# Substitutions in a nanobody against a Natrinema HalOD1 protein

The target was the HalOD1 output domain-containing protein from Natrinema.

Target sequence: MSKRVGPIEFDVETNTYRIRYDPQTISPSVAVISALEEITASDATDLPPLYGAIDPQGLDRLVRTTRYDAGARDIRISFQYQQWSISVFSAGRIEIQATDRPE

Starting nanobody (VHH), numbered sequentially along the chain: QVQLVESGGGSVQAGGSLRLSCAASGSISSIILLGWFRQAPGKEREGVAALDPRSGTAYYADSVKGRFTVSLDNAKNTVYLQMNSLKPEDTALYYCAAGTLTREGGTLILSWAYWGQGTQVTVSA

Computed backbone of the complex, before any changes:
């Protein structure tokens, strides 16, 4: 499971984690789970299943198709996972926005 | 339960330096981010810097990159903000905050759940 995603960066201004991965080597759905494992210091089996939030096969297919389409724009696929807003970009970028309302 | 206590604020002329400290205590194992925020009068609170205590990786707002450095002393559970080349626009109440991950009824919640009281930094021209 632990294919390496790129370095996790955190944008303190927008409370957003930003991760790059290579769509040629791992699928977007695997990359999302790998990023969440690293952010939360959790095993994948301890995380709620991604399937409850988005069809992983559908996500992976959309990213793959768009990536090979010459002249295609960088397509953003967004969904809610638990309390996080997750965006997957067809160019191999993931953004995970943590809940950030200070009390 | 996490307690955060800031110190090190004060008044300084532009171009000066200050070092803020934030001592963390309590249930600190749940902390996945330590952050510094600031709020000037009449403005929204803004993120300044953050540090992942597991990796030591630091993150900065664009307005402070190259001037501010965040660091952690694990032995003392204290995060520091070294502020160099201070400008009048850095004047604000500075807060230390802890980003924690909790689980409520099967839902994962990551939030800036704990805040210090704030320490004032004033930079005069």
């Amino acid at each position: 499971m632990s294919k390496r995603v790129g370095p996790i960066e955190f944008d303190v201004e927008t409370n957003t984690y930003r991760i790059r991965y290579d769509p040629q080597t791992i699928s977007p759905s695997v990359a999302v789970i790998s990023a969440l494992e690293e952010i939360t210091a959790s095993d994948a089996t301890d995380l709620p299943p991604l399937y409850g939030a988005i069809d992983p096969q559908g996500l992976d297919r959309l990213v793959r198709t768009t990536r090979y389409d010459a002249g295609a724009r960088d397509i953003r696929i967004s969904f809610q996972y638990q309390q996080w807003s997750i965006s997957v970009f067809s160019a191999g970028r993931i953004e995970i926005q943590a809940t950030d309302r200070p009390e | 339960q996490v307690q955060l206590v800031e110190s090190g604020g004060g008044s300084v002329q532009a171009g000066g330096s200050l070092r803020l400290s934030c001592a963390a205590s309590g249930s600190i194992s749940s902390i996945i981010l330590l952050g510094w925020f600031r709020q000037a009068p009449g403005k929204e609170r803004e993120g300044v810097a953050a540090l992942d205590p597991r990796s030591g990786t630091a993150y900065y707002a664009d307005s402070v990159k190259g001037r501010f450095t965040v660091s952690l002393d694990n032995a003392k559970n204290t995060v520091y903000l070294q502020m160099n080349s201070l400008k009048p626009e850095d004047t604000a109440l500075y807060y230390c905050a802890a980003g924690t991950l909790t689980r409520e009824g099967g839902t994962l919640i990551l939030s800036w759940a704990y805040w210090g009281q704030g320490t004032q930094v004033t930079v005069s021209a």

All structures and binding outcomes here are computational predictions, and none has been measured.

## 1. R54L

The first design made the substitution R54L in CDR2, where Arg54 hydrogen-bonded to the backbone of target Glu38 and Ile39 and lay against Ala41. Predicted binding was far weaker, and the nanobody could no longer be placed reliably. Leucine cannot donate those hydrogen bonds, which probably anchored the loop at the end of a target helix. The starting sequence remained the template, the best design so far and the basis for the next.

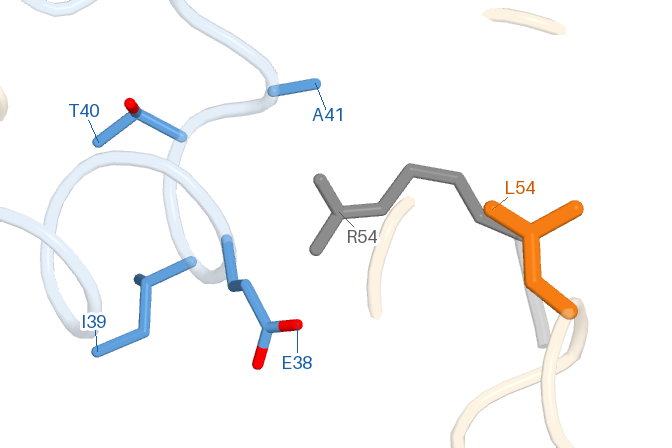
R54L beside target Glu38, Ile39, Thr40 and Ala41, with the old side chain gray, the new one orange and target residues blue. Dashes in these pictures mark polar contacts in a single prediction; the text goes by what most predictions agree on, which may be fewer bonds.

## 2. W112R

W112R replaced a CDR3 tryptophan that rested on target Phe10 and hydrogen-bonded to Asn15. The substitution was predicted to be very harmful and was dropped. No convincing binding mode emerged, suggesting that a flexible, charged side chain could not stand in for the broad indole ring against Phe10.

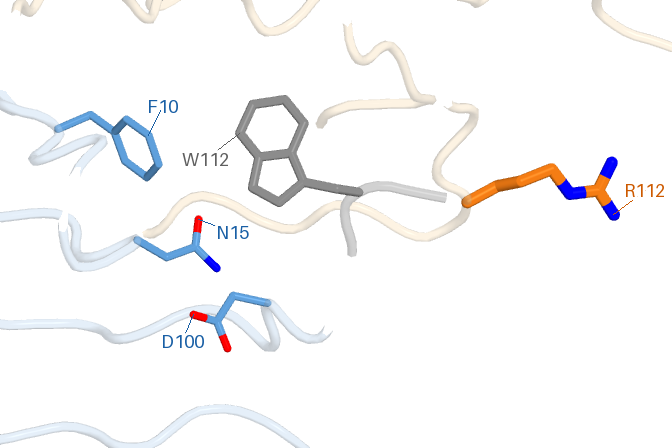
W112R overlaid on the template's pose, with target Phe10, Asn15 and Asp100.

## 3. Y59E

In CDR2, Y59E removed a tyrosine that lay along target Glu9 and Phe10 and hydrogen-bonded to the Ile8 backbone. The modelled interaction got much weaker, so the template stood. The complex was too uncertain to read contacts from. Losing the ring was the likely cost, perhaps compounded by a negative charge next to Glu9.

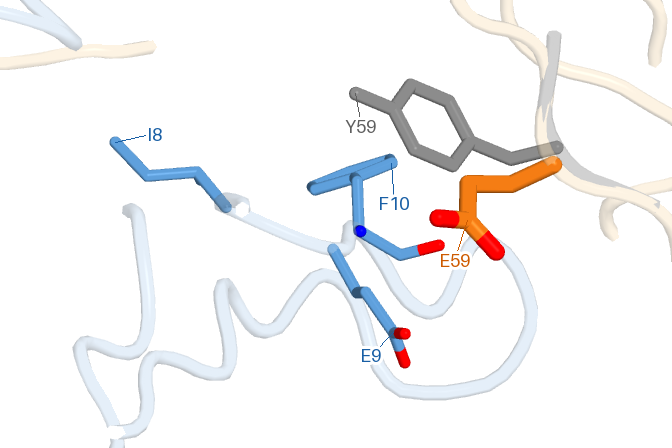
Y59E overlaid on the template's pose, with target Ile8, Glu9 and Phe10.

## 4. L108G

L108G stripped the side chain from CDR3 Leu108, which touched target Pro48 and Trp84 while its backbone hydrogen-bonded to Gln82. This was predicted to diminish binding and was not kept. The design had no well-defined pose, presumably because glycine offered no nonpolar bulk and may have loosened the loop.

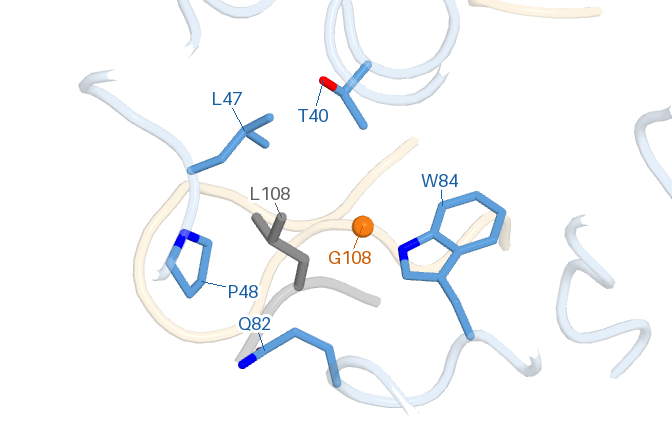
L108G among target Thr40, Pro48, Gln82 and Trp84.

## 5. L101V

L101V shortened another CDR3 leucine, this one in contact with target Thr40 and Trp84. Predicted binding was essentially unchanged, and the template kept leucine. Valine reached only Thr40, while nanobody Thr107 lost target Gln83 and nanobody Leu108 lost target Pro48 and Gln82. The contacts do not explain why these losses were tolerated.

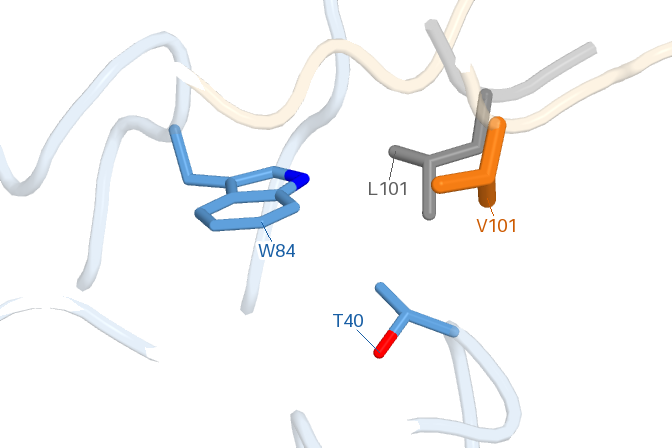
L101V next to target Thr40 and Trp84.

## 6. L108T

L108T put threonine in place of the CDR3 leucine that met target Pro48, Trp84 and Gln82. Predicted binding was weaker, and the design was set aside. Threonine only grazed target Thr40, Gln82, Gln83 and Trp84, and nanobody Leu101 came away from Trp84. Together with the glycine result, this suggested that position 108 needed a sizeable hydrophobic side chain.

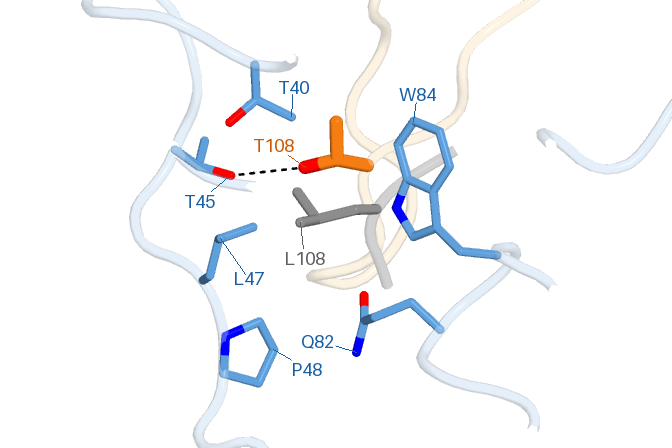
L108T with target Thr40, Pro48, Gln82 and Trp84.

## 7. L33Y

L33Y enlarged the CDR1 leucine that sat against target Phe10. The substitution was predicted to diminish binding sharply and was discarded. No dependable pose was found. With nanobody Ala50, Tyr59 and Trp112 also gathered around Phe10, there was probably too little room for a longer, rigid side chain with a polar tip.

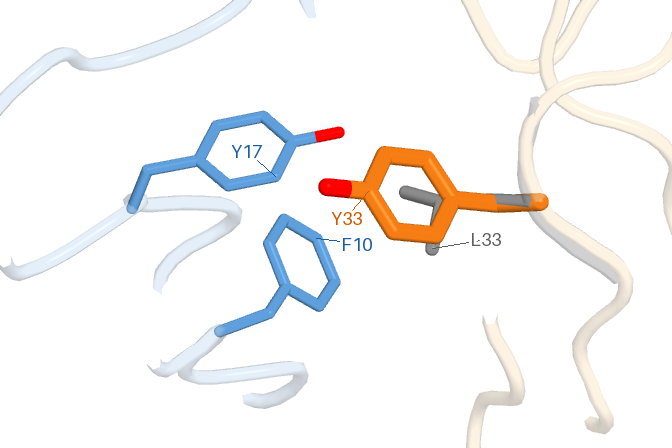
L33Y overlaid on the template's pose, with target Phe10 and Tyr17.

## 8. G99L

G99L added a side chain at the start of CDR3, where glycine had made no consistent contact with the target. The modelled interaction got stronger, and this design became the template.

Leu99 settled against target Tyr17, and nanobody Ser111 picked up target Thr99 and Arg101. Meanwhile nanobody Ala50 and Leu108 lost touch with target Val12 and Trp84, respectively. The leucine likely filled a vacant space beside the tyrosine ring, burying enough nonpolar surface to outweigh those losses.

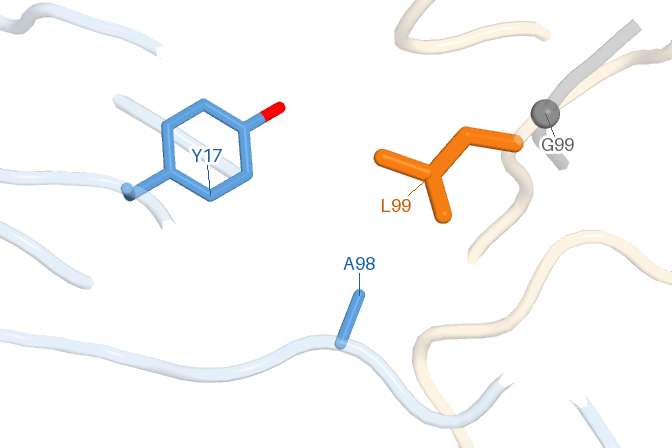
G99L beside target Tyr17 and Ala98.

## 9. L110F

L110F altered a CDR3 leucine that nestled against target Trp84 and Ala98 and shared a main-chain hydrogen bond with Thr99. It was predicted to be harmful, so Leu110 stayed.

Phenylalanine retained Trp84 and Ala98 and reached target Tyr17 and Ile39, but its backbone bonded to Gln83 instead of Thr99. Target Arg101 also lost its salt bridge to nanobody Glu104 and its contact with Ser111. The larger ring may have pushed the loop out of position, costing more than the extra packing returned.

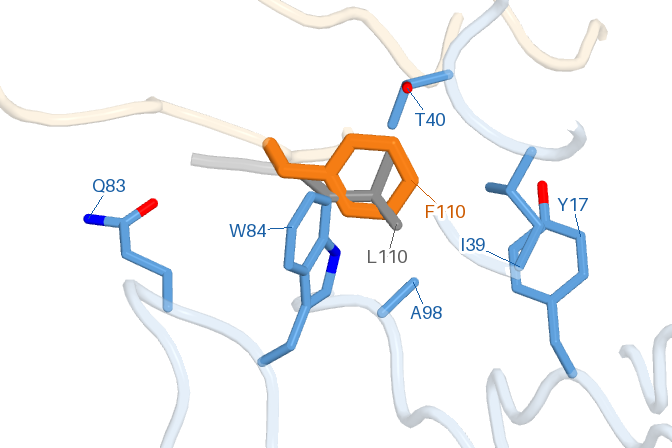
L110F among target Tyr17, Ile39, Gln83, Trp84 and Ala98.

## 10. L99F

L99F exchanged the recently added CDR3 leucine, which leaned on target Tyr17, for an aromatic residue. The substitution was predicted to be harmless but brought no gain, and the template retained leucine. Phe99 touched both Tyr17 and target Ala98, and nanobody Leu108 regained target Trp84. However, nanobody Leu110 and Ser111 both let go of target Thr99, so added packing seems to have been offset further along the loop.

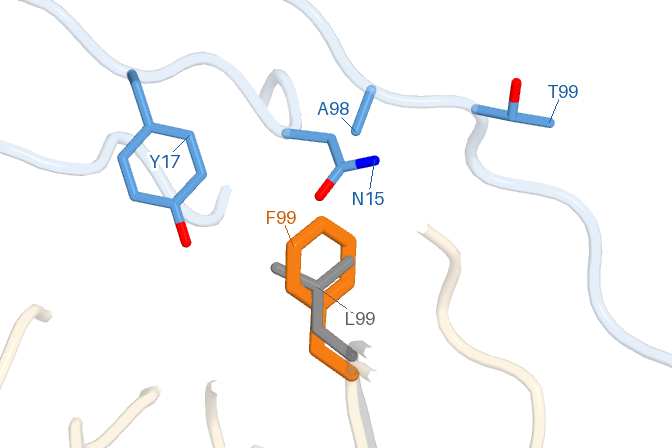
L99F with target Asn15, Tyr17, Ala98 and Thr99.

## 11. E104R

E104R reversed the charge of CDR3 Glu104, which formed a salt bridge with target Arg101. This was predicted to boost binding and joined G99L in the template.

Arg104 lay against target Pro102 and hydrogen-bonded to the backbone of Glu103, the target's terminal residue. Nanobody Leu108 recovered target Trp84, and nanobody Trp112 gained target Asp100. A long, positive side chain may have suited this mostly acidic tail, although the benefit could also have come from the loop reseating.

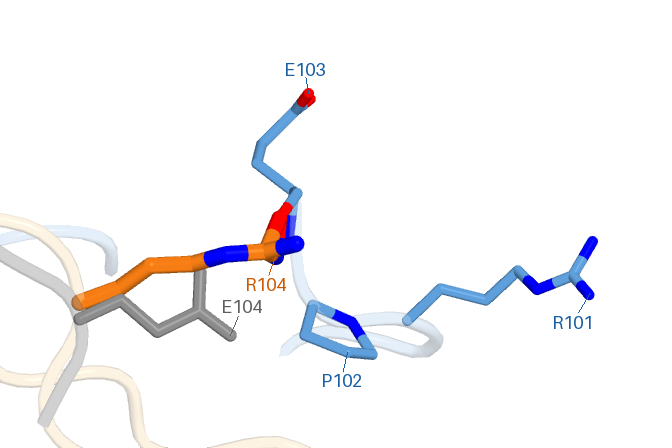
E104R near target Arg101, Pro102 and Glu103.

## 12. W112L

W112L placed leucine at the CDR3 tryptophan, which by now contacted target Phe10 and Asp100, hydrogen-bonded to Asn15 and paired its backbone with that of Thr99. Predicted binding was far weaker, and tryptophan was retained.

Leucine merely brushed Asn15 and Asp100. Nanobody Phe37 gained contact with Asn15, but nanobody Ile32, Leu108 and Leu110 lost their links to target Ile39, Trp84 and Thr99, respectively. Since neither arginine nor leucine served here, the site probably depended on the indole's combination of a flat surface and a hydrogen-bond donor.

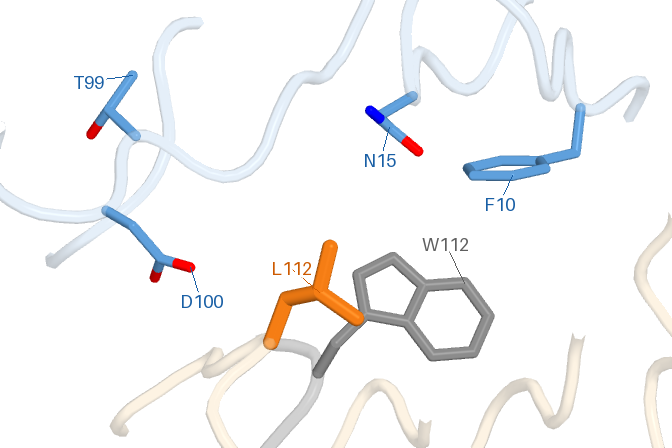
W112L with target Phe10, Asn15, Thr99 and Asp100.

## 13. I109K

I109K introduced a charge at CDR3 Ile109, whose partner was target Gln83. The substitution was predicted to be helpful and was carried forward alongside G99L and E104R.

Lysine kept Gln83 and extended to target Thr99. The backbones of nanobody Arg104 and Leu108 formed hydrogen bonds with Gln83, and Leu108 also closed against target Gln82. No new salt bridge appeared, so the gain plausibly came from longer reach and a better-seated loop, with any help from the acidic tail being indirect.

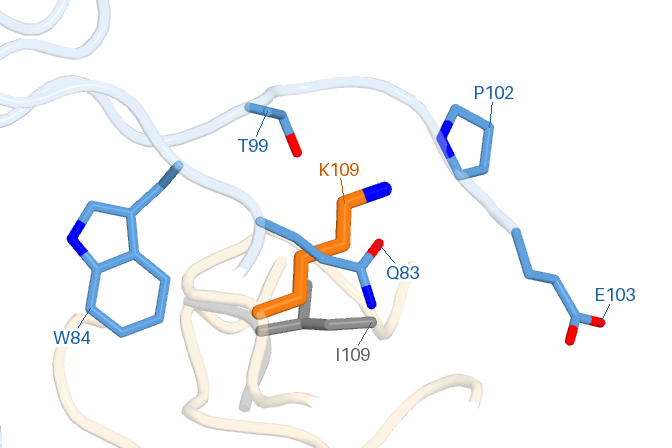
I109K among target Gln83, Trp84, Thr99, Pro102 and Glu103.

## 14. S111A

S111A removed the hydroxyl from CDR3 Ser111, which in this template only skimmed target Thr99. The modelled interaction stayed about as strong, and the substitution was not adopted. Alanine sat more closely on Thr99, while nanobody Arg104 and Lys109 hydrogen-bonded to the backbone of target Pro102 and Glu103, respectively. The hydroxyl appeared dispensable, and extra bonds to a possibly mobile chain end may have been worth little.

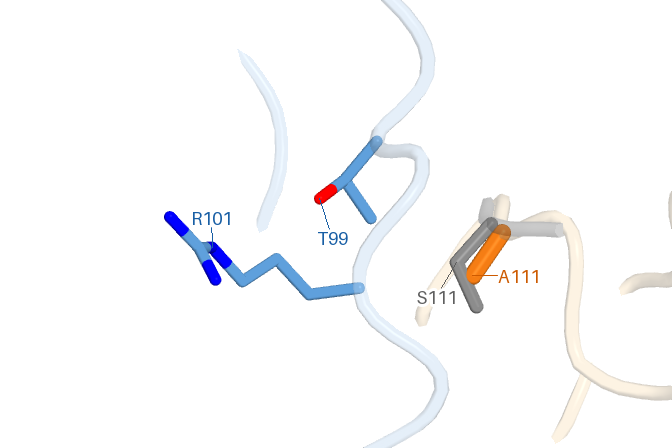
S111A beside target Thr99 and Arg101.

## 15. Y59I

Y59I put a branched aliphatic residue where the CDR2 tyrosine covered target Glu9 and Phe10. It was predicted to be severely harmful, leaving the template unchanged. Isoleucine touched target Phe10 and Val12 but not Glu9, and nanobody Ile32 separated from target Ile39 and Thr40. With both glutamate and isoleucine faring badly, the flat aromatic shape was probably what held this side of the interface in place.

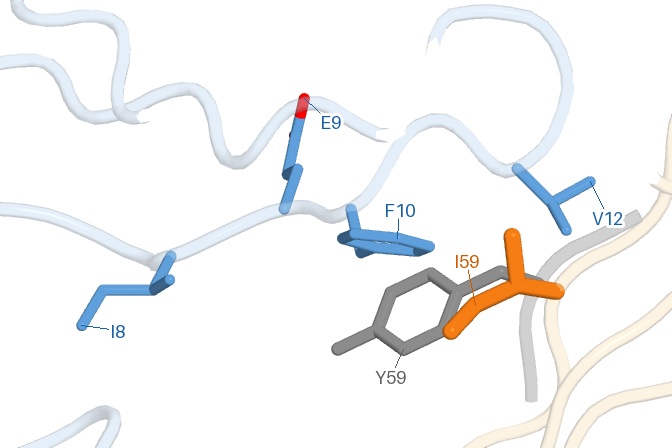
Y59I with target Ile8, Glu9, Phe10 and Val12.

## 16. A58T

A58T changed a CDR2 alanine that had no persistent contact with the target. Predicted binding was about the same, and the template kept alanine. Threonine found no partner either, presumably because this side chain lay outside the interface.

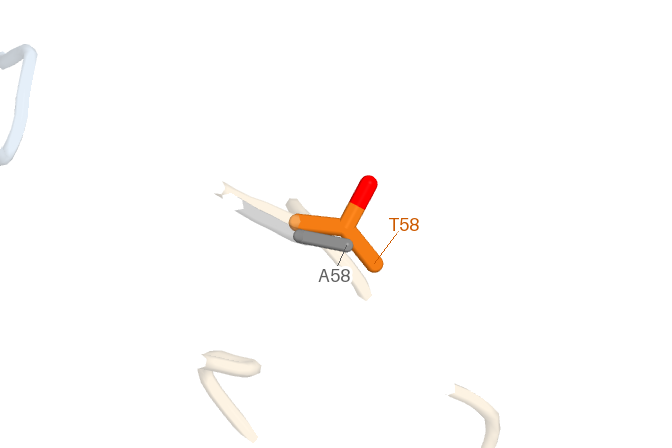
A58T, with no target residue close enough to be drawn.

## The best design and what the target favors

The best design overall was design 13, carrying G99L/E104R/I109K. Its predicted binding was far stronger than that of the starting nanobody, although the interface was modelled with only moderate confidence.

Final sequence: QVQLVESGGGSVQAGGSLRLSCAASGSISSIILLGWFRQAPGKEREGVAALDPRSGTAYYADSVKGRFTVSLDNAKNTVYLQMNSLKPEDTALYYCAALTLTRRGGTLKLSWAYWGQGTQVTVSA

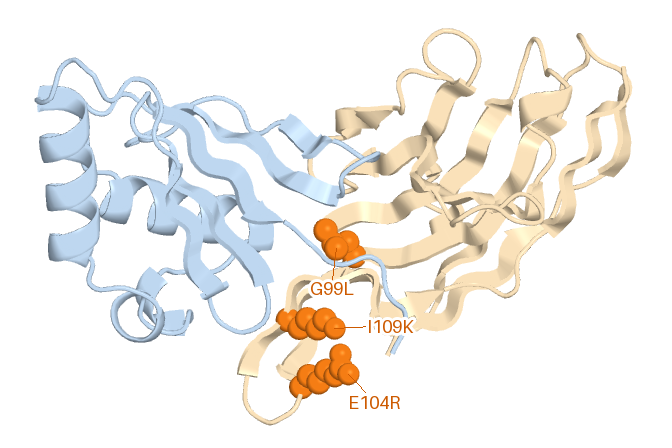
The whole final complex, with the target pale blue, the nanobody pale orange and the G99L/E104R/I109K side chains as orange spheres.

The predictions favor a binder that encloses target Phe10 with aromatic Tyr59 and Trp112 and the smaller Leu33, while Arg54 donates hydrogen bonds to the target backbone at Glu38 and Ile39. Every replacement tried at these positions carried a large predicted penalty.

In CDR3, they favor medium-sized hydrophobic side chains: Leu99 on target Tyr17, Leu108 on target Pro48 and Trp84, and Leu110 on target Trp84 and Ala98. Long, basic residues are preferred at binder positions 104 and 109, near target Gln83 and the tail, along with a loop shape that preserves main-chain hydrogen bonds to target Gln83 and Thr99. The binder tolerates Thr58, Phe99, Val101 or Ala111 without predicted gain.

The changes to avoid, on these predictions, are removing the rings at binder positions 59 and 112, giving up the hydrogen-bonding side chain at 54, shrinking Leu108, and putting bulky aromatics in place of Leu33 or Leu110.